# A helical minibinder against Alr8025

The starting design was a 67-residue minibinder with two helices, modelled against the Alr8025 protein from Nostocales. Its second helix lay along the target's helical surface and supplied most of the interface, while the first touched only the edge.

Target sequence: MSKNPQGQPNWQPISRLPLIAQMIEQGLSDALTQYQNLQEAQNRPHVLDDYTVGRVIQVFGEEQQFLEIYSEQLTRWKQENLNATQREQIIKLEGLLEQLSTTVASILALTDELKQKTIEKVLDKPDLEIGLDVLLGNLKF

Starting binder sequence: DDRDDRFDRRLESLLARLNELSALAQSAAKDADDGGSADAAAEAISVMLERSMLQRAVFRIFFSDDD

This is the structural model for those sequences.
């Protein structure tokens, strides 16, 4: 498989700055959109199920780890001999990473609230089993 | 060399997939905002989760073993 020793991120050369910048910018745009989607869904009791809430928590919990690695990559690039354009772009990306980190934390906080509401709905659904018994009883002849 | 070529092809494939999902994400979000149904709102969240998972895959190509 990979021949790279494990345990450390594969730090990228400065030539990858444009691609990594694109990923950070898209990540922030997507996180802002998803946060808005979740805010609108919190007042609609049937939009989100337990599976989707759990997936949001998993995905954005992992993204917090990405952001630490992105941040360290930018720090490592700042130690290189960069031209002025590269330095300006890294400063911009540091700001975007701060916004992304805040947005991911907000998504996780909101999703924890939604998870608690979903748990309460499950505990408040004893009637589903009663309804199934009635349905199955009506089908027995 | 050959490893770099495979890296670039995998990255290009994942970025192309992200671009395809961008239009779906925008359409689903717009339908939900325009007073769409609960199904449209759930679809918007689901499509954005798929985008996030693709971004995770791209991240791994850069920073983790790509296998």
């Amino acid at each position: 498989m990979s021949k790279n020793p494990q345990g450390q991120p594969n730090w990228q050369p400065i030539s990858r700055l444009p691609l990594i910048a694109q990923m950070i910018e898209q990540g922030l745009s997507d996180a802002l959109t998803q946060y808005q989607n979740l805010q609108e869904a919190q007042n609609r009791p049937h939009v989100l199920d337990d599976y989707t809430v759990g997936r949001v928590i998993q995905v954005f919990g992992e993204e917090q780890q990405f952001l630490e690695i992105y941040s360290e990559q930018l720090t490592r690039w700042k130690q290189e001999n960069l031209n002025a354009t590269q330095r300006e772009q890294i400063i911009k990306l540091e700001g975007l990473l701060e916004q992304l980190s805040t947005t991911v934390a907000s998504i996780l906080a909101l999703t924890d609230e939604l998870k608690q509401k979903t748990i309460e709905k499950v505990l408040d659904k004893p009637d589903l089993e009663i309804g199934l018994d009635v349905l199955l009883g009506n089908l027995k002849f | 060399d050959d490893r770099d070529d495979r890296f670039d092809r995998r990255l290009e494939s994942l970025l192309a997939r992200l671009n395809e999902l961008s239009a779906l994400a925008q359409s689903a979000a717009k339908d939900a905002d325009d007073g769409g149904s609960a199904d449209a709102a759930a679809e918007a969240i689901s499509v954005m989760l798929e985008r996030s998972m693709l971004q995770r895959a791209v991240f791994r190509i850069f920073f983790s073993d790509d296998d």

The second helix began against target Val47, ran past target Asp30 and Val59, and ended with binder Phe59, Phe62 and Phe63 in a largely hydrophobic patch around target Ile20, Ile69 and Tyr70. The structures and all effects on binding came from prediction, so they are plausible estimates and not measurements.

Each trial was compared with the parent sequence, meaning the best design up to that point. Every swap named is in the binder.

## The patch around target Val59

Trial 1 combined p.Phe7Tyr, p.Leu49Lys, p.Arg56Glu and p.Asp67His, and was strongly disfavored by the calculation. The complex could not be modelled with confidence, leaving no new contacts to read. In the parent sequence, Leu49 had rested on target Arg55, Val56 and Val59, and Arg56 had formed a salt bridge with target Glu62. A lysine in that greasy patch and a glutamate facing another glutamate were both plausible liabilities, but neither was tested alone.

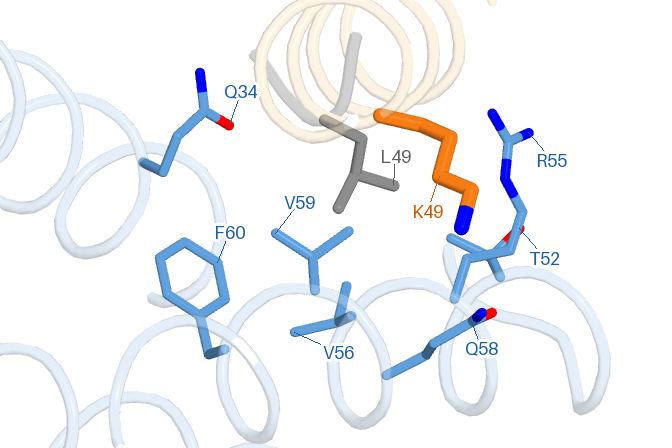
The p.Leu49Lys swap near target Arg55, Val56 and Val59, with the old side chain gray, the new one orange and target residues blue. Dashes in these pictures mark polar contacts in a single prediction; the text counts only contacts that most of the models share.

Trial 2, p.Leu49Phe, left predicted affinity about the same. The ring kept the leucine's contacts and also reached target Thr52. The site apparently had room for a larger hydrophobic group without rewarding it, and Leu49 stayed.

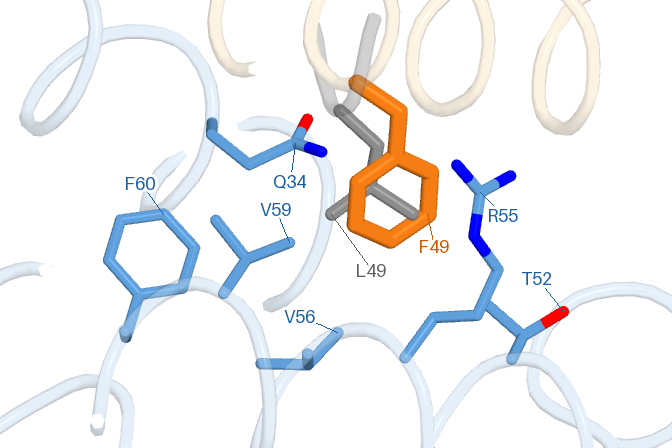
The p.Leu49Phe swap beside target Thr52, Arg55, Val56 and Val59.

## Target Leu19 and the acidic edge at Glu62

In trial 3, p.Phe62Leu was expected to enhance affinity. The phenylalanine had lain against target Gln12, Leu19 and Ile20. The leucine exchanged Ile20 for target Arg16, and its backbone, still hydrogen-bonded to target Gln12, now also bonded to target Asn10. Binder Leu11 and Leu15 came onto target Leu19, while binder Phe7 slipped off target Arg16. The smaller side chain may have let both helices settle closer. This design became the parent sequence.

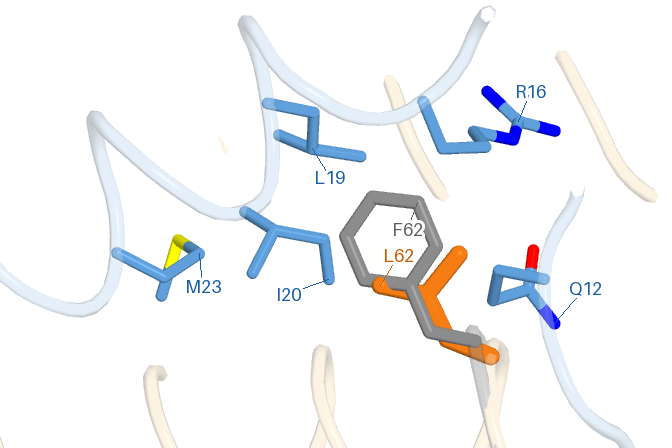
The p.Phe62Leu swap among target Gln12, Arg16, Leu19 and Ile20.

The predicted effect of p.Arg56Asn, in trial 4, was neutral. Asparagine replaced the salt bridge to target Glu62 with hydrogen bonds to that residue and to the backbone of target Val59, and still touched target Phe66. Binder Arg60 picked up a salt bridge to target Glu62, perhaps compensating, while binder Leu62 lost touch with target Arg16. Arg56 was retained.

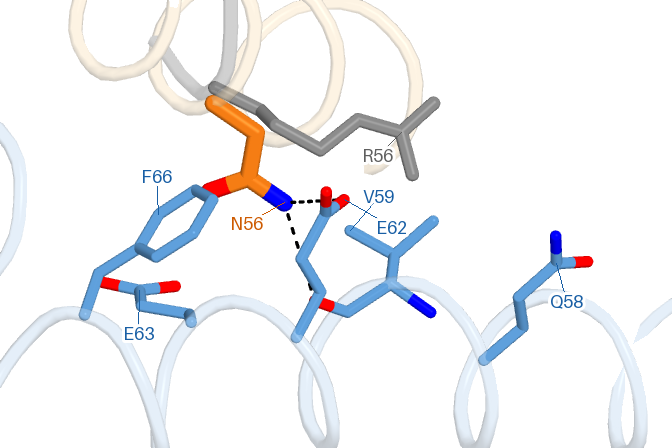
The p.Arg56Asn swap near target Val59, Glu62 and Phe66.

## The helix bearing target Asp30 and Asn37

Trial 5 introduced p.Ala44Tyr, which was predicted to stabilize the complex. Alanine had only grazed target Gln34 and Asn37, whereas tyrosine lay against target Thr33 and Asn37. An aromatic ring can cover small polar side chains without burying a charge, and the extra covered surface probably explained the gain. Tyr44 joined Leu62 in the parent sequence.

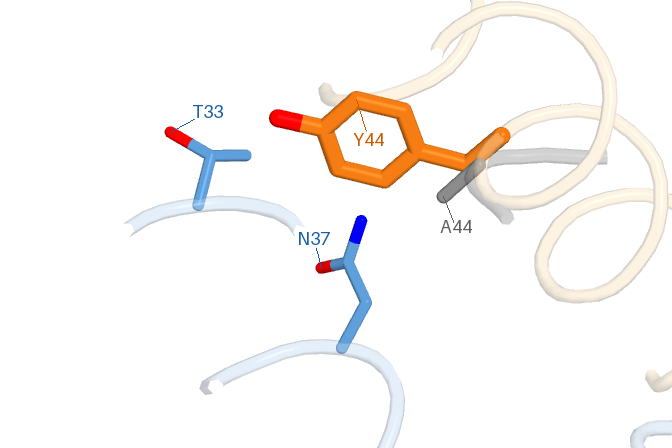
The p.Ala44Tyr swap against target Thr33 and Asn37.

With p.Gln55Arg in trial 6, predicted affinity hardly moved. The glutamine's hydrogen bond to target Asp30 became a salt bridge, and the longer side chain lay along target Met23 and Gly27. Binder Arg51 already paired with that aspartate, so another positive charge may have added little. The swap was not kept.

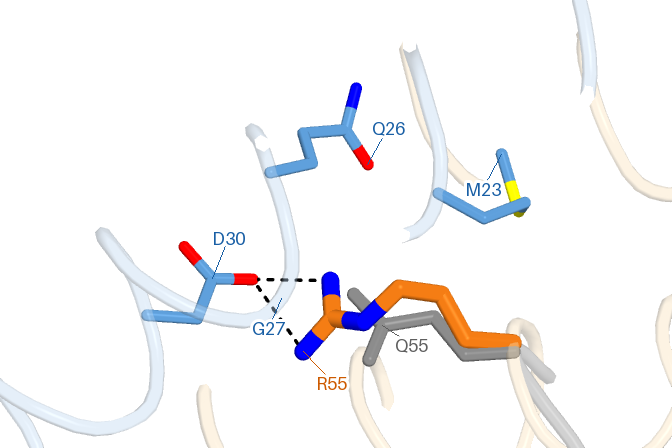
The p.Gln55Arg swap beside target Met23, Gly27 and Asp30.

## Target Glu62 and the loop at Arg44

Trial 7 tested p.Arg56Asn with Tyr44 now present, and the calculation showed no preference. Asparagine again traded the salt bridge for hydrogen bonds to target Glu62 and the target Val59 backbone, and also touched target Glu63. Binder Arg60 moved onto target Phe66 but gained no salt bridge this time, suggesting that a neutral hydrogen-bond donor could suffice. The parent sequence was unchanged.

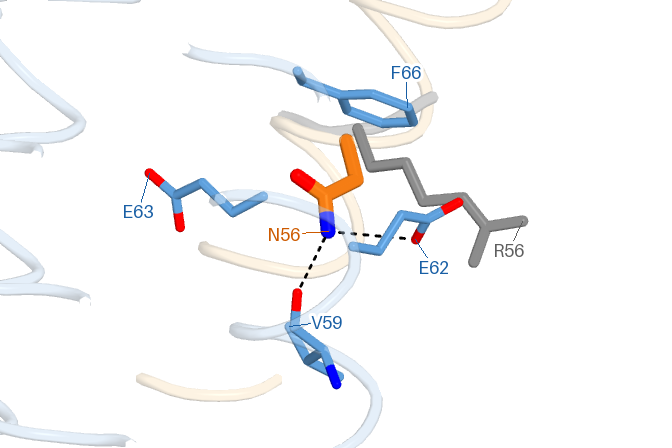
The p.Arg56Asn swap with target Val59, Glu62, Glu63 and Phe66.

Trial 8 placed p.Gly36Glu in the loop between the binder's helices, with no appreciable predicted effect. Both residues hydrogen-bonded to target Arg44 through their backbone. Despite the opposite charges, the glutamate formed no salt bridge, so the contact seemed indifferent to the side chain. Gly36 stayed.

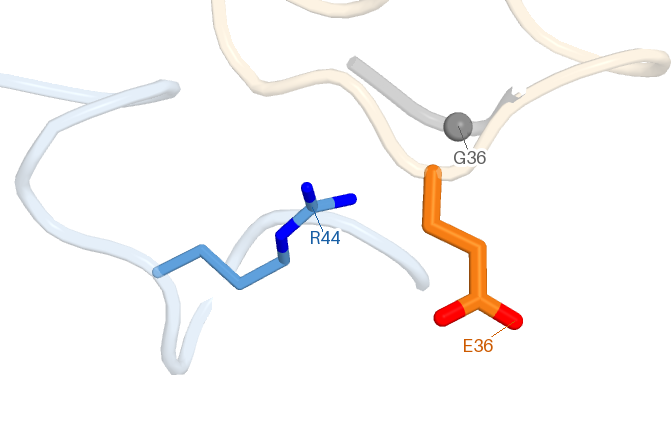
The p.Gly36Glu swap next to target Arg44.

## The pocket at target Tyr70 and the surface at Thr33

In trial 9, p.Phe63Tyr was neither favored nor disfavored by the calculation. Phe63 had been enclosed by target Pro9, Trp11, Gln12, Ile20, Ile69, Tyr70 and Gln73, with a main-chain hydrogen bond to target Asn10. Tyrosine kept most of this, shifted its packing from Pro9 to Asn10 and gained a hydrogen bond to target Gln73. That bond may only have repaid the cost of taking the hydroxyl out of water, and phenylalanine remained.

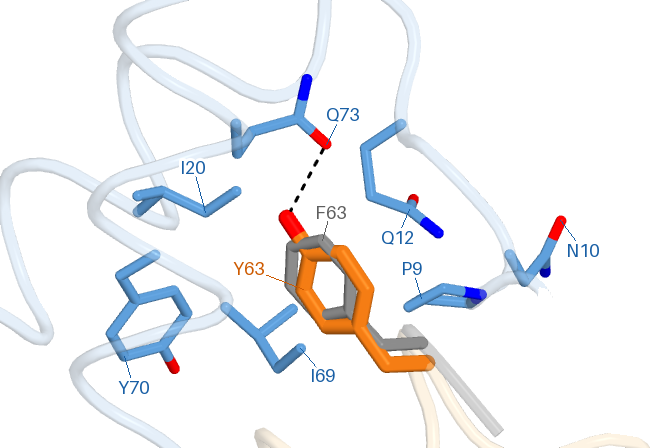
The p.Phe63Tyr swap among target Asn10, Ile20, Ile69, Tyr70 and Gln73.

Predicted affinity decreased in trial 10, with p.Met48His. Methionine had stretched across target Asp30 and Thr33. Histidine touched target Thr33 and Gln34 but no longer Asp30, and binder Tyr44 lost its contact with target Thr33. A rigid, polar ring probably followed this surface less well than a flexible, nonpolar chain, so Met48 was kept.

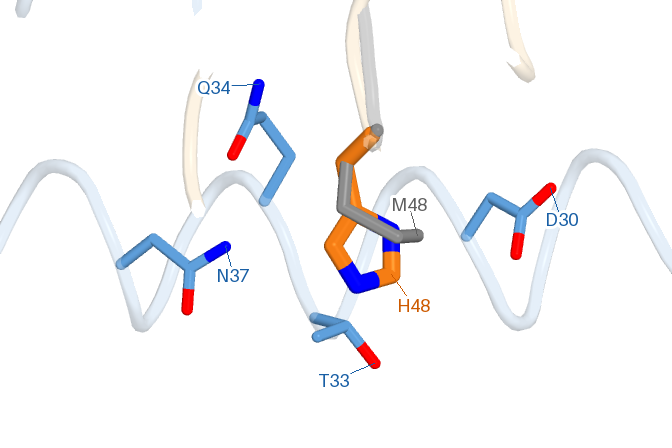
The p.Met48His swap beside target Asp30, Thr33 and Gln34.

Trial 11 brought together p.Leu49Ile, p.Arg51Lys, p.Ser52Ala and p.Gln55Arg, and their net predicted effect was negligible. Isoleucine kept the leucine's contacts, and lysine kept the salt bridge to target Asp30. Alanine settled on target Phe60, which serine had only brushed, and the new arginine bridged to target Asp30 and Glu63. The swaps largely preserved each site's chemistry, though small gains and losses could have cancelled. None was carried forward from this trial.

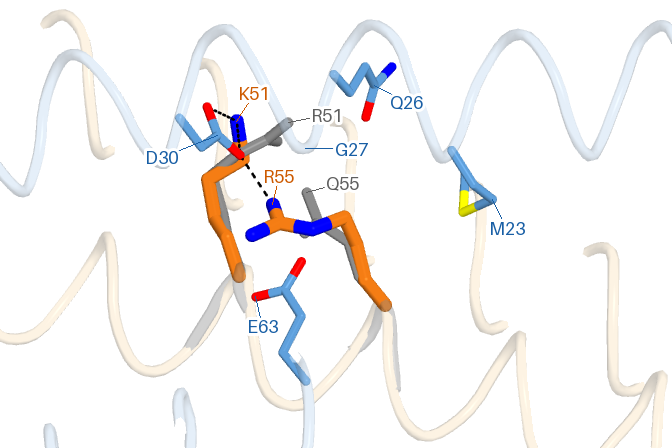
The p.Gln55Arg and p.Arg51Lys swaps near target Met23, Asp30 and Glu63.

Trial 12, p.Phe63Trp, was expected to reduce affinity. Tryptophan retained the phenylalanine's partners and added a hydrogen bond to target Gln73, so its own contacts did not explain the loss. Elsewhere, binder Leu62 gained target Met23, but binder Arg51 stopped packing against target Asp30 and binder Met53 left target Val59. Since tyrosine had been tolerated, the bulkier indole may have nudged the helix out of place. Phe63 stayed.

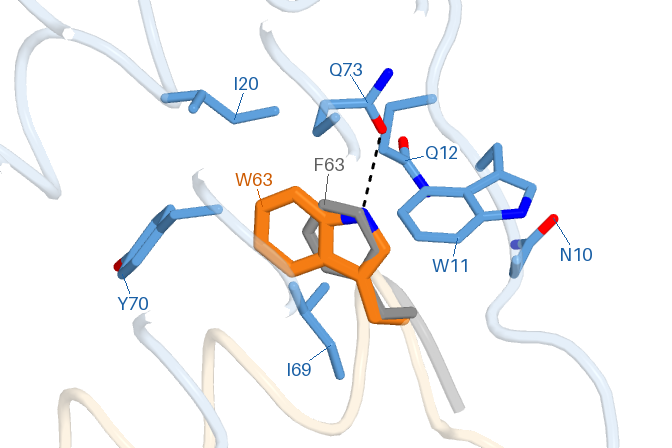
The p.Phe63Trp swap among target Trp11, Ile20, Ile69, Tyr70 and Gln73.

## Along the second helix

The set in trial 13, p.Tyr44Trp, p.Met48Gly, p.Arg51Lys and p.Phe63Tyr, was predicted to destabilize the complex greatly and was discarded. Lys51 kept the salt bridge, and Tyr63 sat as it had when tested alone. Trp44 and Gly48, however, made only glancing contact where tyrosine and methionine had covered target Asp30, Thr33 and Asn37. Binder Gly36 and Ala42 also let go of target Arg44 and Val47. Glycine removes a side chain and weakens a helix, so suspicion fell on position 48 and on the lost packing at 44, though their shares could not be separated.

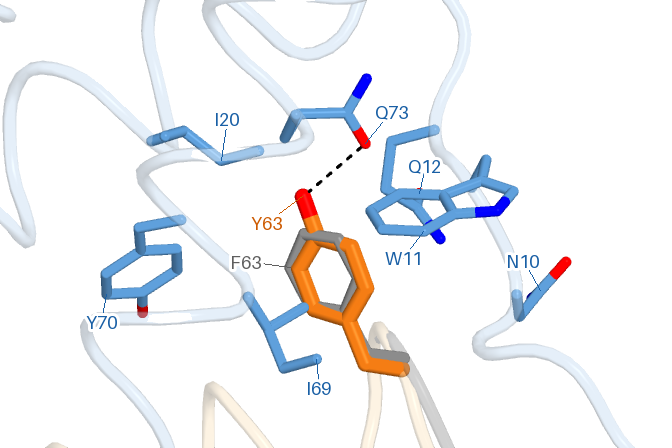
The p.Phe63Tyr swap with target Asn10, Trp11, Ile20, Tyr70 and Gln73.

Trial 14 combined p.Leu11Tyr, p.Tyr44Lys, p.Ile45His and p.Ser52Met, and predicted affinity decreased sharply. Tyr11 stayed on target Leu19. Lys44 gave up target Thr33 but formed a salt bridge with target Glu40, and His45 left target Leu38 for target Asn37 and Leu48. Met52 pressed against target Asp30, Val59 and Phe60, where serine had made little contact. Binder Phe59 and Leu62 gained target Met23, but binder Ala42, Met53 and Gln55 lost their contacts. Crowding at 52 or added polarity at 44 and 45 could each have unseated the helix, and the parent sequence stood.

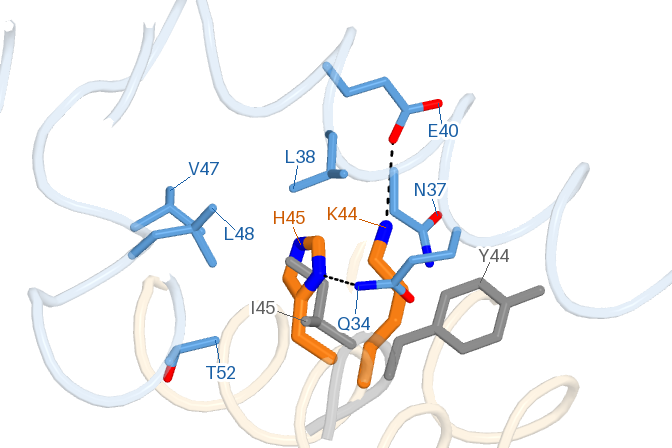
The p.Ile45His and p.Tyr44Lys swaps near target Gln34, Asn37, Leu38 and Glu40.

## Target Pro9, Arg16 and the charged flanks

For trial 15, comprising p.Phe7Gln, p.Arg51Lys, p.Gln55Arg and p.Ser64Phe, the predicted effect was positive. Gln7 hydrogen-bonded to target Arg16, which the phenylalanine had by then only skimmed, and binder Asp8 gained a salt bridge there. Lys51 and Arg55 both paired with target Asp30, the arginine also lying along target Met23, Gln26 and Gly27. Phe64 covered target Pro9 and Ile69, where serine had made no lasting contact. Binder Leu49 and Val58 also gained target Phe60 and Leu19, respectively.

The swaps at 51 and 55 had appeared in trials without predicted benefit, which pointed toward 7 or 64, but neither was isolated. All four entered the parent sequence.

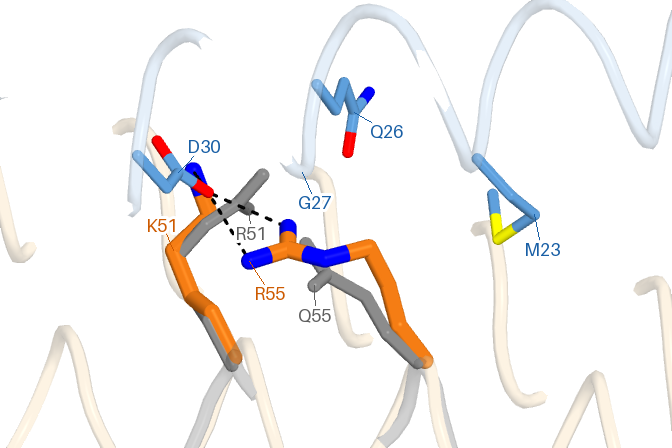
The p.Gln55Arg and p.Arg51Lys swaps with target Met23, Gln26, Gly27 and Asp30.

Trial 16 applied p.Arg56Asn to this new background, and predicted affinity was essentially unchanged. Hydrogen bonds to target Glu62 and the target Val59 backbone once more replaced the salt bridge. Binder Arg60 gained target Phe66, while binder Val58 and Leu62 lost target Leu19 and Ile20, respectively. The exchange appeared even, and Arg56 remained.

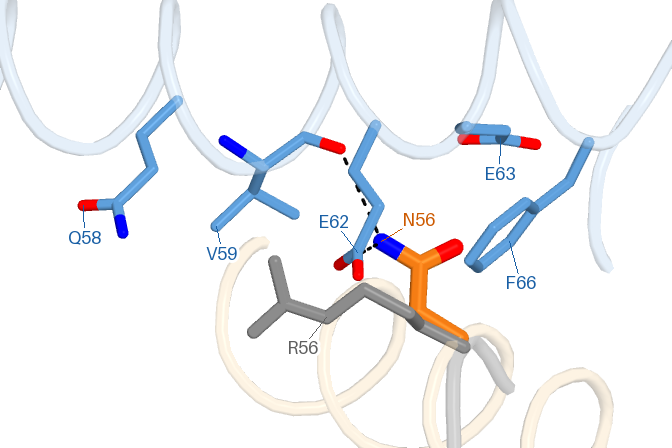
The p.Arg56Asn swap beside target Val59, Glu62, Glu63 and Phe66.

In trial 17, p.Ser37Thr, p.Ala41Gly, p.Lys51Trp and p.Met53Val together were expected to reduce affinity substantially, and were not kept. Thr37 lost the serine's faint contact with target Arg44, and Gly41 lost the alanine's hold on target Val47. Trp51 still touched target Asp30 but could not form a salt bridge, and the shorter Val53 scarcely reached target Val59. Binder Ile45 gained packing, while binder Ala38 and Leu62 left target His46 and Ile20. Several losses probably added up, and glycine and valine are also poorer helix formers than the residues they replaced.

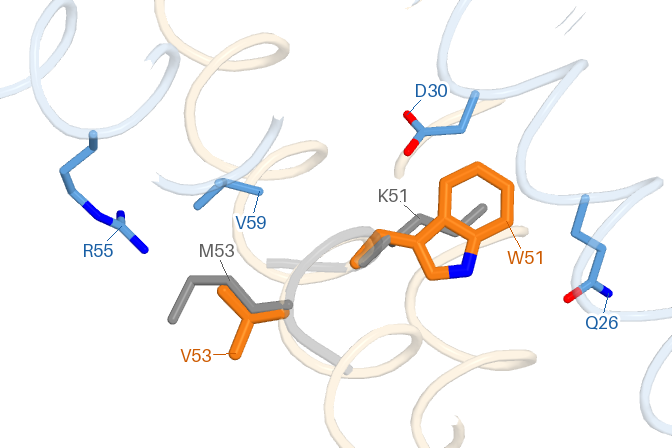
The p.Lys51Trp and p.Met53Val swaps near target Asp30, Arg55 and Val59.

## What the target wants from a binder

The best design was that of trial 15, carrying p.Phe7Gln, p.Ala44Tyr, p.Arg51Lys, p.Gln55Arg, p.Phe62Leu and p.Ser64Phe. Its interface was modelled with confidence, and the calculation strongly favored it over the start.

Final binder sequence: DDRDDRQDRRLESLLARLNELSALAQSAAKDADDGGSADAAAEYISVMLEKSMLRRAVFRILFFDDD

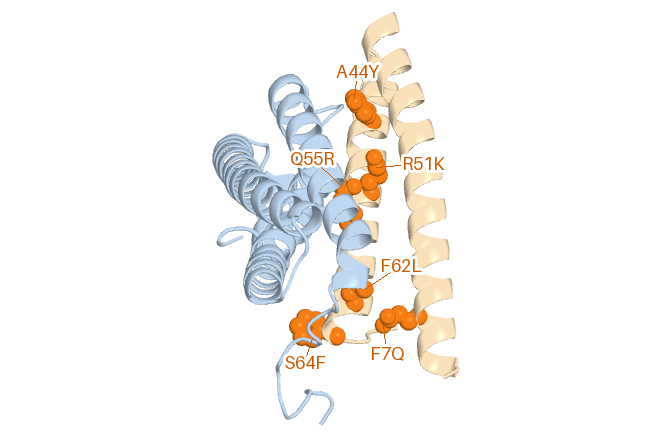
The whole final complex, with the target pale blue, the binder pale orange and side chains that differ from the start as orange spheres.

The predictions favored a second helix seated along its whole length, with hydrophobic side chains of the right size. Near its end, that meant leucine at binder position 62 against target Leu19, and phenylalanine or tyrosine at 63 in the pocket by target Tyr70. Phe59 and Phe64 extended this cluster, though their separate contributions were untested. Nearer its beginning, the calculation preferred tyrosine to alanine at 44 and methionine to histidine at 48, over the target surface from Asp30 to Asn37. Position 49 accepted leucine or phenylalanine, and probably isoleucine, against target Val59.

The polar sites were more permissive in the predictions. Target Asp30 was served by arginine or lysine at binder position 51 and glutamine or arginine at 55, and target Glu62 by arginine or asparagine at 56. In the best design, binder Gln7 and Asp8 met target Arg16.

The predictions argued against tryptophan at 63 and histidine at 48. Less certainly, because they came only in combinations, they argued against glycine within the helix, lysine at 49, glutamate at 56, bulk at 52 and loss of the positive charge at 51. An extra hydrogen bond or salt bridge seldom improved predicted affinity by itself, and the single swaps that helped were those that improved packing.